Scientist: The nanobody covers a patch of strands, a small helical segment and a loop on a DUF1918 domain-containing protein from Arthrobacter.

The target sequence is: MSLLTATAITRIHDLGMLRRGDEIEAHRNREVHYSGYVEDTAPGLGIVWIRDVSDGRRAILHADEYAIWQISAD

The starting nanobody is: EVQLVESGGGLVQPGGSLTLSCAASGSTSGIRVMAWYRQAPGKKRELVAGILTSGRTAYMDSVKGRFTISRDNAKNSVYLQMNSLRAEDTAVYYCAAFTLVSGSLYGLKEYWGQGTLVTVSS

Backbone model:
């Protein structure tokens, strides 16, 4: 077991790369506005549904409004 | 508030055609996306086609070349022309609108119509 696990953050332009359960952050104006887990996507429409980690609520985000970043271990 | 009213569903033979309509009313200025979803018994709801305010469209793979989504901006309406219908297209079709609401902390608001049944059967 490695004691050093890096967290990678990847800019997602094609929402088709996301899968249910992927952890993402939504950034606007250089601030993190949302953090949560993907529930669904509509890639051609620019929509991602997430379960927000801060309050457990569902949020519906458009990629024109937010820069979507995927959070992954290593 | 956005209200969506669907129409145009029915019984049709394989190879036939139907046109679905969805009229939006209420606070429609914030609508960013309108879309058609469908749900067959025992299956997950799935996106069929959608159209953005820019006019850009998207389709699920199995309907490309057979279905066409279009929009009448003056009427706040979208249409789904369904051609070459197959038994696997049988489902309840739902109109959806995804709306930017000023001051929202949860992104877009989603609104759904009541659904219209399409049955493709010989």
């Amino acid at each position: 077991m490695s004691l050093l696990t890096a967290t990678a953050i990847t800019r997602i332009h094609d929402l088709g790369m996301l899968r249910r359960g992927d952890e993402i952050e939504a950034h606007r104006n250089r601030e993190v506005h949302y953090s949560g887990y993907v529930e669904d996507t509509a890639p051609g429409l620019g929509i991602v549904w997430i379960r927000d980690v801060s309050d457990g609520r569902r949020a519906i985000l458009h990629a024109d409004e937010y820069a979507i970043w995927q959070i992954s271990a290593d | 508030e956005v209200q969506l009213v669907e129409s145009g569903g029915g019984l049709v033979q394989p190879g036939g055609s139907l046109t679905l309509s969805c009229a939006a009313s209420g606070s429609t200025s914030g609508i960013r996306v309108m879309a058609w979803y469908r749900q067959a018994p025992g299956k997950k709801r799935e996106l069929v086609a959608g159209i953005l305010t820019s006019g850009r469209t998207a389709y699920m793979d199995s309907v490309k070349g057979r279905f066409t989504i279009s929009r009448d901006n003056a009427k706040n309406s979208v249409y789904l022309q369904m051609n070459s219908l197959r038994a696997e297209d049988t489902a309840v079709y739902y109109c959806a609108a995804f709306t930017l609401v000023s001051g929202s902390l949860y992104g877009l608001k989603e609104y759904w119509g009541q659904g219209t049944l399409v049955t493709v059967s010989s």

What meets that surface?

Colleague: Every structure and outcome here is computed rather than measured, so read each binding effect as a prediction. Numbering is sequential along each chain, with no antibody scheme.

The binder's Val33, Leu47, Leu52 and Ala58 gather around target Leu45 in the helix, while its Phe98 rests on target Ile47 and Trp49. In CDR3, Tyr106 and Leu108 form backbone hydrogen bonds with the target strand at Ile60. Salt bridges join binder Arg32 to target Glu65 and binder Glu110 to target Arg58. Each trial modifies the template, meaning the best design so far.

Scientist: How does Leu108Tyr look for binding?

Colleague: Very poor; predicted binding deteriorates sharply. Leucine lies against target Ile60 and His62, right where the backbones pair. With tyrosine, the binder has no reliable placement, so there are no new contacts to read. The larger, rigid ring may not fit beside that strand.

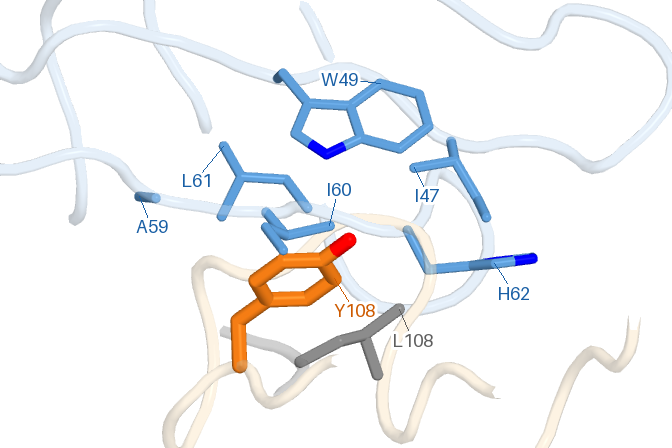
Leu108Tyr laid onto the template's pose, with the old side chain gray, the new one orange, and target residues including Ile60 and His62 blue. Here and below, any dashes link polar atoms that lie close in one sampled model; only those that persist from model to model count as bonds in the text.

Scientist: Are Leu105Ile, Tyr106Trp and Leu108Lys together likely to hurt the interaction?

Colleague: Yes, they are predicted to hurt it badly. In the template's CDR3, the Leu105 backbone hydrogen-bonds to target Tyr34, and Tyr106 lies against target Asp55 and Arg57, hydrogen-bonding to the aspartate. No dependable complex emerges for the variant. Lysine's charge could be costly beside the target's nonpolar Ile60, but its effect isn't isolated.

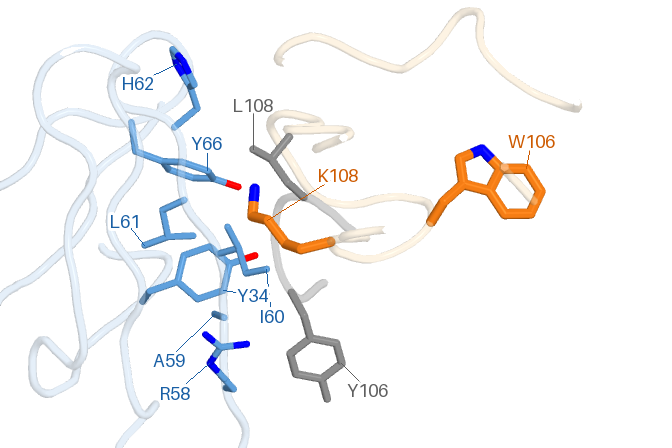
Tyr106Trp and Leu108Lys laid onto the template's pose, near target Tyr34, Ile60 and His62.

Scientist: How's binding affected by Ala35Met, Ile51Met and Gly107Leu?

Colleague: Negatively, in the prediction. Ala35 in CDR1 and Ile51 in CDR2 only graze target Leu45. Met51 still does, while Met35 reaches target Trp49. In CDR3, position 107 gives up its backbone hydrogen bond to target Tyr34 and merely brushes Ala59 and Ile60.

The binder also shifts: its Val33 and Leu47 come off target Leu45, and its Phe98 trades target Ile47 for Ile60. The added bulk seems to gain some packing at the expense of the existing hydrophobic cluster.

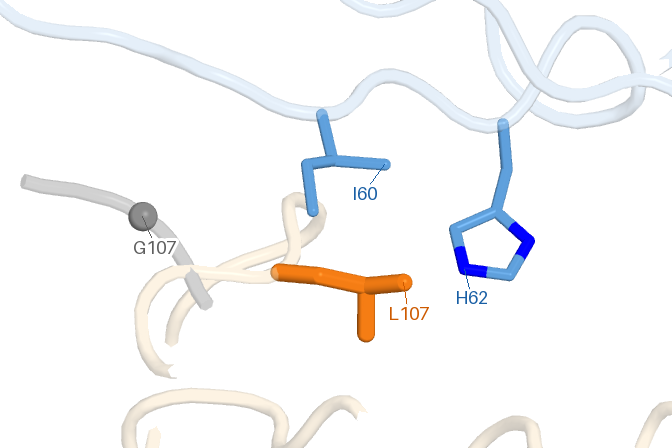
Gly107Leu near target Ile60 and His62, with the template laid onto the variant's pose.

Scientist: If the binder carried Ala35Gly, Leu52Ile and Glu110Asp, would binding get stronger?

Colleague: No, it is expected to weaken instead. Ala35 and CDR2's Leu52 both face target Leu45, while Glu110 in CDR3 pairs with target Arg58 and leans on Ile60. Aspartate keeps the charge with less reach, glycine removes a methyl group, and isoleucine branches closer to the backbone. Any of these could matter, and the variant's position is too uncertain to say which.

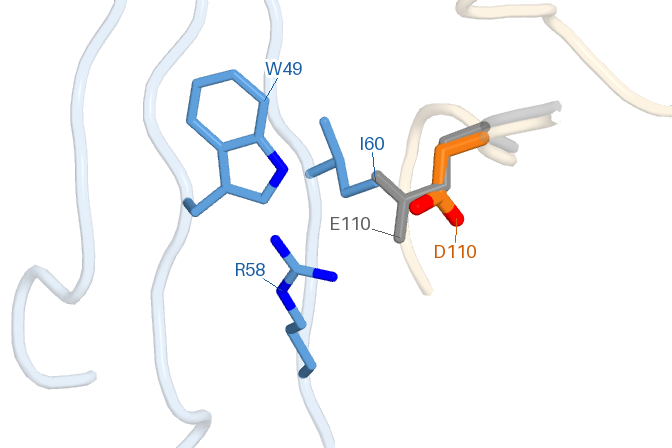
Glu110Asp with target Trp49, Arg58 and Ile60.

Scientist: Val33Lys, Gly50Tyr and Leu108Val: keep or toss, binding-wise?

Colleague: Toss; modelled binding worsens greatly, with no convincing arrangement on the target. Val33 in CDR1 normally contacts target Leu45 and Ile47, an oily setting for lysine. Gly50 in CDR2 just skims Leu45, where tyrosine adds a whole ring. Valine at 108 shortens the side chain that meets target Ile60 and His62. All are plausible liabilities.

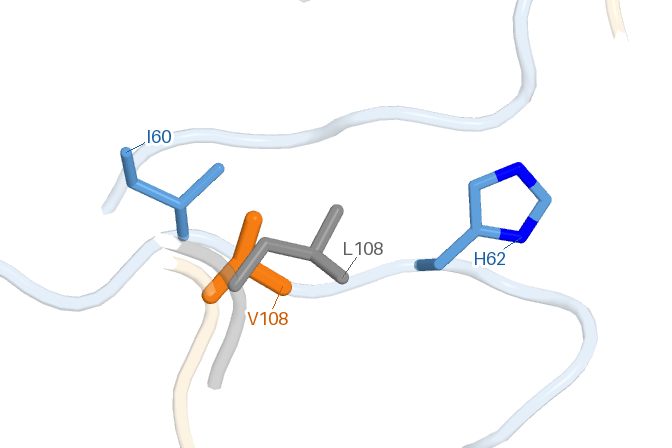
Leu108Val laid onto the template's pose, beside target Ile60 and His62.

Scientist: How does Gly50Val look on its own?

Colleague: Very poor; computed binding falls steeply. Glycine makes only glancing contact with target Leu45, yet valine leaves the binder without a trustworthy placement. I infer that having no side chain here leaves room for the target's leucine.

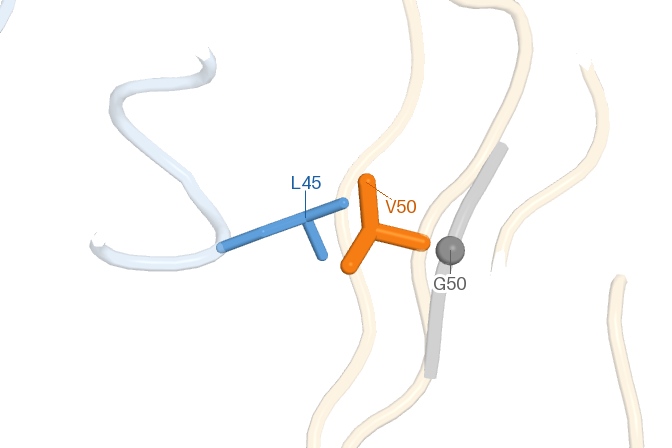
Gly50Val laid onto the template's pose, beside target Leu45.

Scientist: Is combining Val33Ala, Leu52Tyr and Phe98Asn likely to hurt?

Colleague: Yes, severely, according to the prediction. The original residues cover target Leu45, Ile47 and Trp49 between them, and the variant's contacts can't be assigned. Alanine is smaller, tyrosine is bulkier, and asparagine replaces an aromatic face in CDR3 with a polar amide. Together they probably spoil the match to that hydrophobic patch.

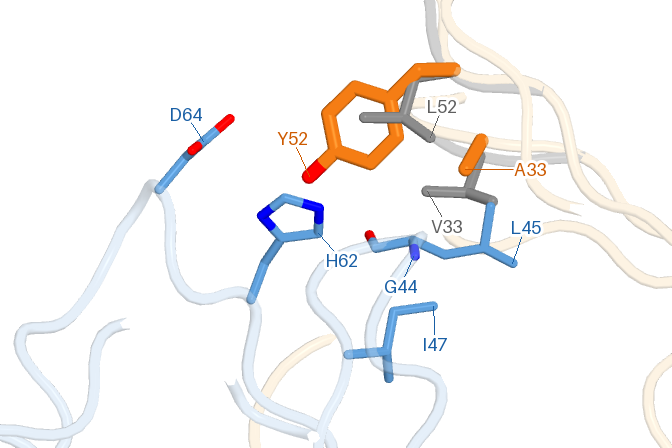
Leu52Tyr and Val33Ala laid onto the template's pose, near target Gly44, Leu45 and Ile47.

Scientist: How's binding affected by Leu52Phe, Arg56Gly and Ala58Glu?

Colleague: Very negatively, as modelled. All lie in CDR2, facing the target helix: Leu52 meets its Leu45, Arg56 brushes its Gly44, and Ala58 sits against both. No clear binding mode remains. A ring and a carboxylate may crowd this nonpolar spot, while glycine could loosen the loop.

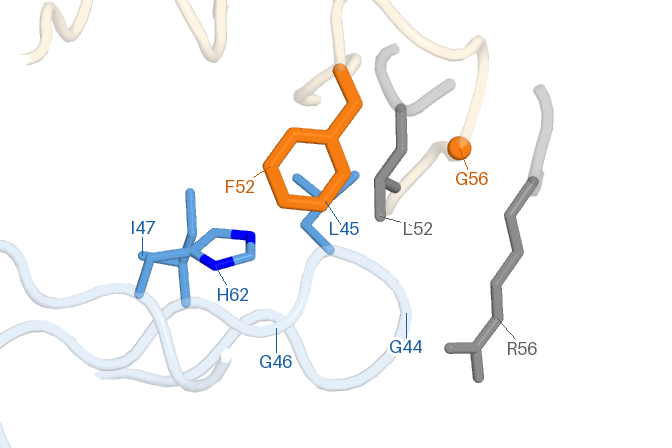
Leu52Phe and Arg56Gly with target Gly44, Leu45 and Ile47.

Scientist: Would Ile51Thr, Arg56Ala and Leu108Phe make binding stronger?

Colleague: No, it is predicted to be far weaker. The binder's Ile51 and Arg56 have only marginal contacts with the helix, whereas Leu108 is seated on the strand. The variant can't be placed with confidence. Phenylalanine is a suspect because it resembles tyrosine at 108, though the accompanying substitutions may contribute.

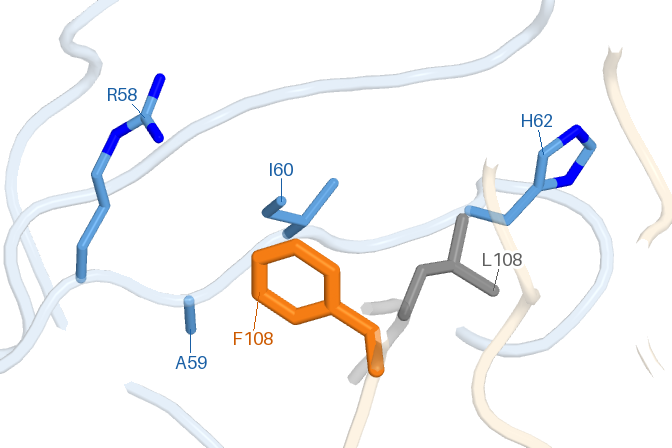
Leu108Phe laid onto the template's pose, near target Arg58, Ile60 and His62.

Scientist: Leu108Ile alone: keep or toss?

Colleague: Toss; predicted binding is much worse. Isoleucine matches leucine in size and hydrophobicity, yet the fit against target Ile60 and His62 gives way to an uncertain complex. That points to shape: branching next to the backbone may disturb the packing or the strand pairing.

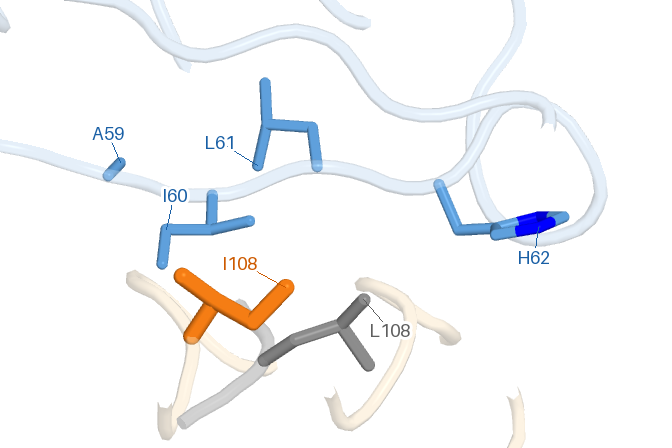
Leu108Ile laid onto the template's pose, beside target Ala59 through His62.

Scientist: How does Arg32Gln look for binding?

Colleague: Very poor; the prediction deteriorates markedly. Arg32 in CDR1 forms a salt bridge with Glu65 in the target's loop, and without it no reliable pose appears. Glutamine can hydrogen-bond but is shorter and neutral, suggesting that charge or reach matters here.

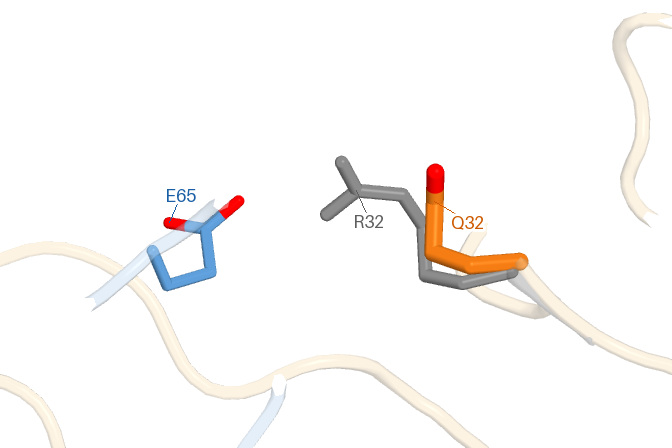
Arg32Gln laid onto the template's pose, beside target Glu65.

Scientist: Is Leu108Trp likely to hurt the interaction?

Colleague: Yes, a large loss is predicted, so the starting design remains the template. Where leucine fits against target Ile60 and His62, tryptophan yields no credible arrangement. Its broad indole presumably exceeds the space available, which is consistent with a site selective for shape.

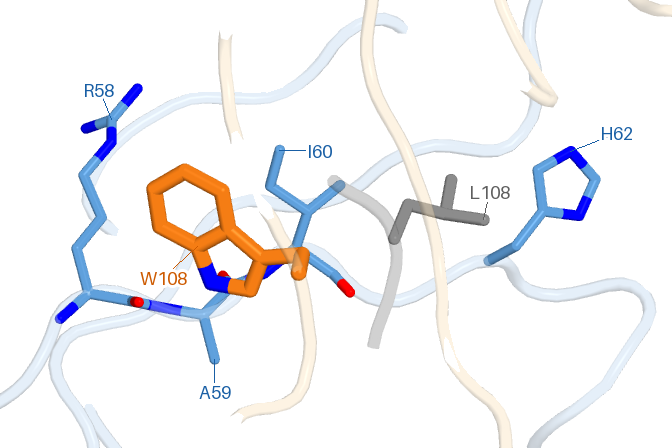
Leu108Trp with target Arg58, Ile60 and His62.

Scientist: How's binding affected by Leu52Thr, Leu105Asn and Tyr106Arg?

Colleague: Positively; predicted binding improves, and all three enter the template. Thr52 preserves the contact with target Leu45, plausibly through its methyl group. Position 105 loses its backbone hydrogen bond to target Tyr34. Position 106 loses its contacts with target Asp55 and Arg57 and its backbone pairing with Ile60. Both new CDR3 residues only brush Tyr34.

These contacts don't explain the gain. Polar side chains may suit a partly exposed loop, but no single substitution can take the credit.

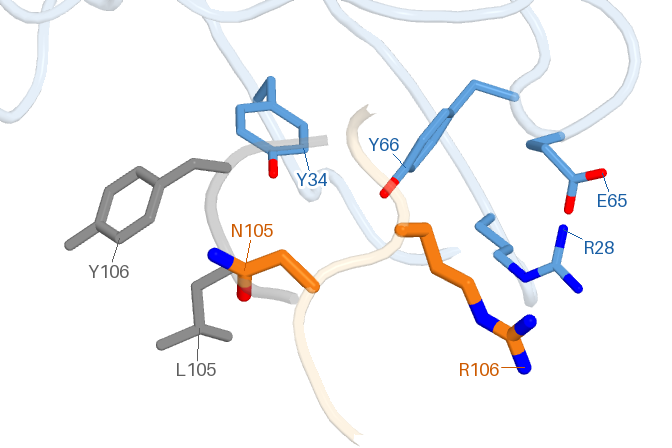
Tyr106Arg and Leu105Asn near target Arg28, Tyr34, Glu65 and Tyr66, with the earlier binder laid onto the variant's pose.

Scientist: If this template carried Gly50Ile, would binding get stronger?

Colleague: No, it is expected to weaken drastically. Glycine's light touch on target Leu45 gives way to a poorly defined complex, just as with valine. Both results suggest that a branched side chain obstructs the approach of the helix, even when it is hydrophobic.

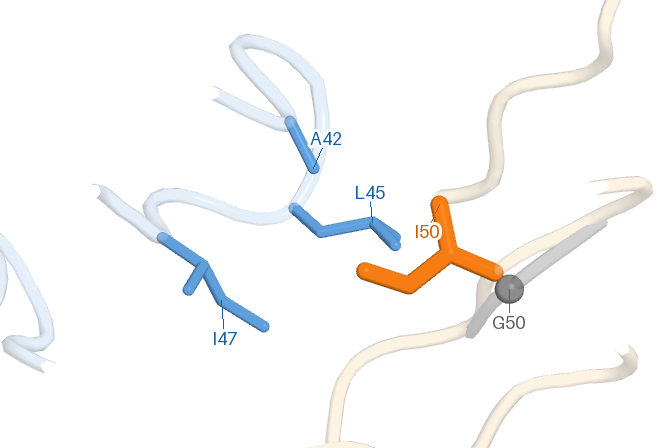
Gly50Ile laid onto the template's pose, near target Ala42, Leu45 and Ile47.

Scientist: Leu100His, Arg106Val and Glu110Thr: keep or toss?

Colleague: Toss; computed binding worsens. In CDR3, Leu100 rests against target Glu65, which histidine hardly reaches. Thr110 loses the salt bridge to target Arg58 and most of the contact with Ile60, and binder Leu108 comes away from target His62. Val106 does regain packing with target Arg57 and backbone pairing with Ile60, but apparently that doesn't compensate.

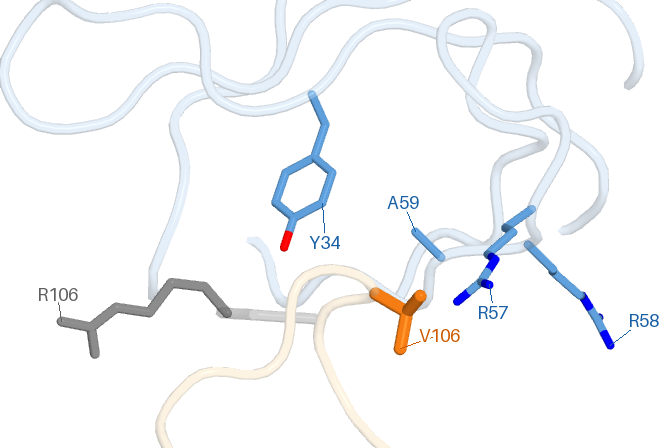
Arg106Val near target Tyr34, Arg57 and Arg58, with the template laid onto the variant's pose.

Scientist: How does Gly107Val look for binding?

Colleague: Promising: predicted binding improves, and valine joins the template. Glycine only skirts target Tyr34, Ile60 and Leu61, whereas valine nestles against Tyr34 and Leu61. Its neighbours gain too: the Asn105 backbone hydrogen-bonds to target Tyr66, and Arg106 forms a salt bridge with target Glu65.

Valine probably fills a hydrophobic gap and steadies the loop. The earlier leucine at 107 comes with other substitutions on a different template, so it doesn't establish a size limit.

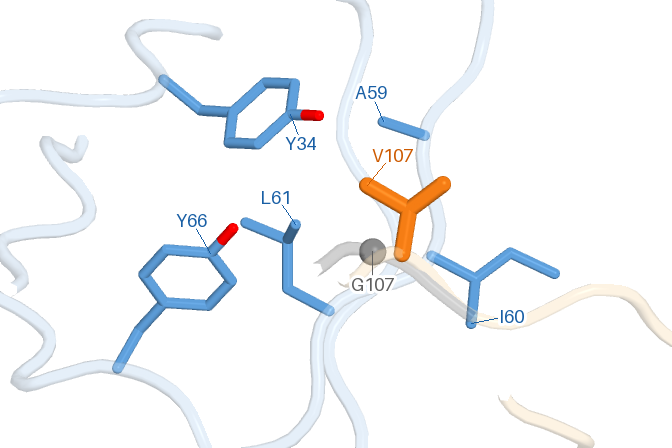
Gly107Val with target Tyr34, Leu61 and Tyr66.

Scientist: Which design comes out best overall?

Colleague: The one carrying Leu52Thr, Leu105Asn, Tyr106Arg and Gly107Val, which is predicted to bind far better than the start, with a confidently modelled interface.

Its sequence is: EVQLVESGGGLVQPGGSLTLSCAASGSTSGIRVMAWYRQAPGKKRELVAGITTSGRTAYMDSVKGRFTISRDNAKNSVYLQMNSLRAEDTAVYYCAAFTLVSGSNRVLKEYWGQGTLVTVSS

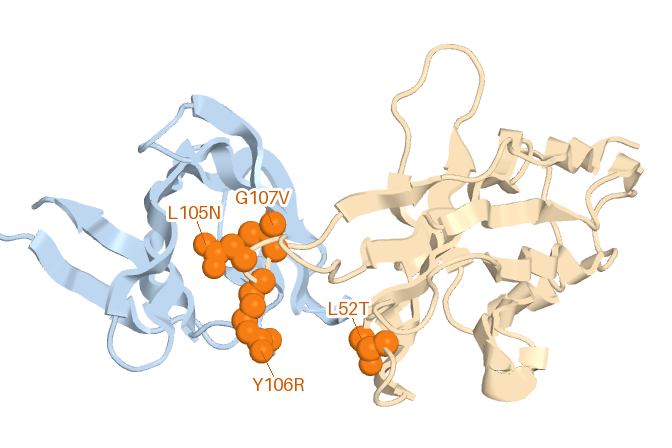
The whole final complex, with the target pale blue, the binder pale orange, and side chains that differ from the start as orange spheres.

Scientist: So what does this target want from a binder?

Colleague: The predictions favor a close, largely nonpolar fit around target Leu45, made by binder Val33, Leu47, Thr52 and Ala58, with Gly50 leaving room. Binder Phe98 extends that cover over target Ile47 and Trp49. Along the strands, they favor leucine at 108, backbone-paired with target Ile60, and valine at 107 against target Tyr34 and Leu61.

Around this core, the best model has complementary polar groups. Binder Arg32 and Arg106 pair with target Glu65, although Arg106 also lies near the like-charged target Arg28. Binder Arg56 pairs with target Asp64, and binder Glu110 with target Arg58. Of these charges, only Arg32 is tested alone.

The clearest things to avoid are bulk at binder position 50, an aromatic or isoleucine at 108, and losing the arginine at 32. Combined substitutions also suggest caution about putting charges against the hydrophobic patch or shortening Glu110.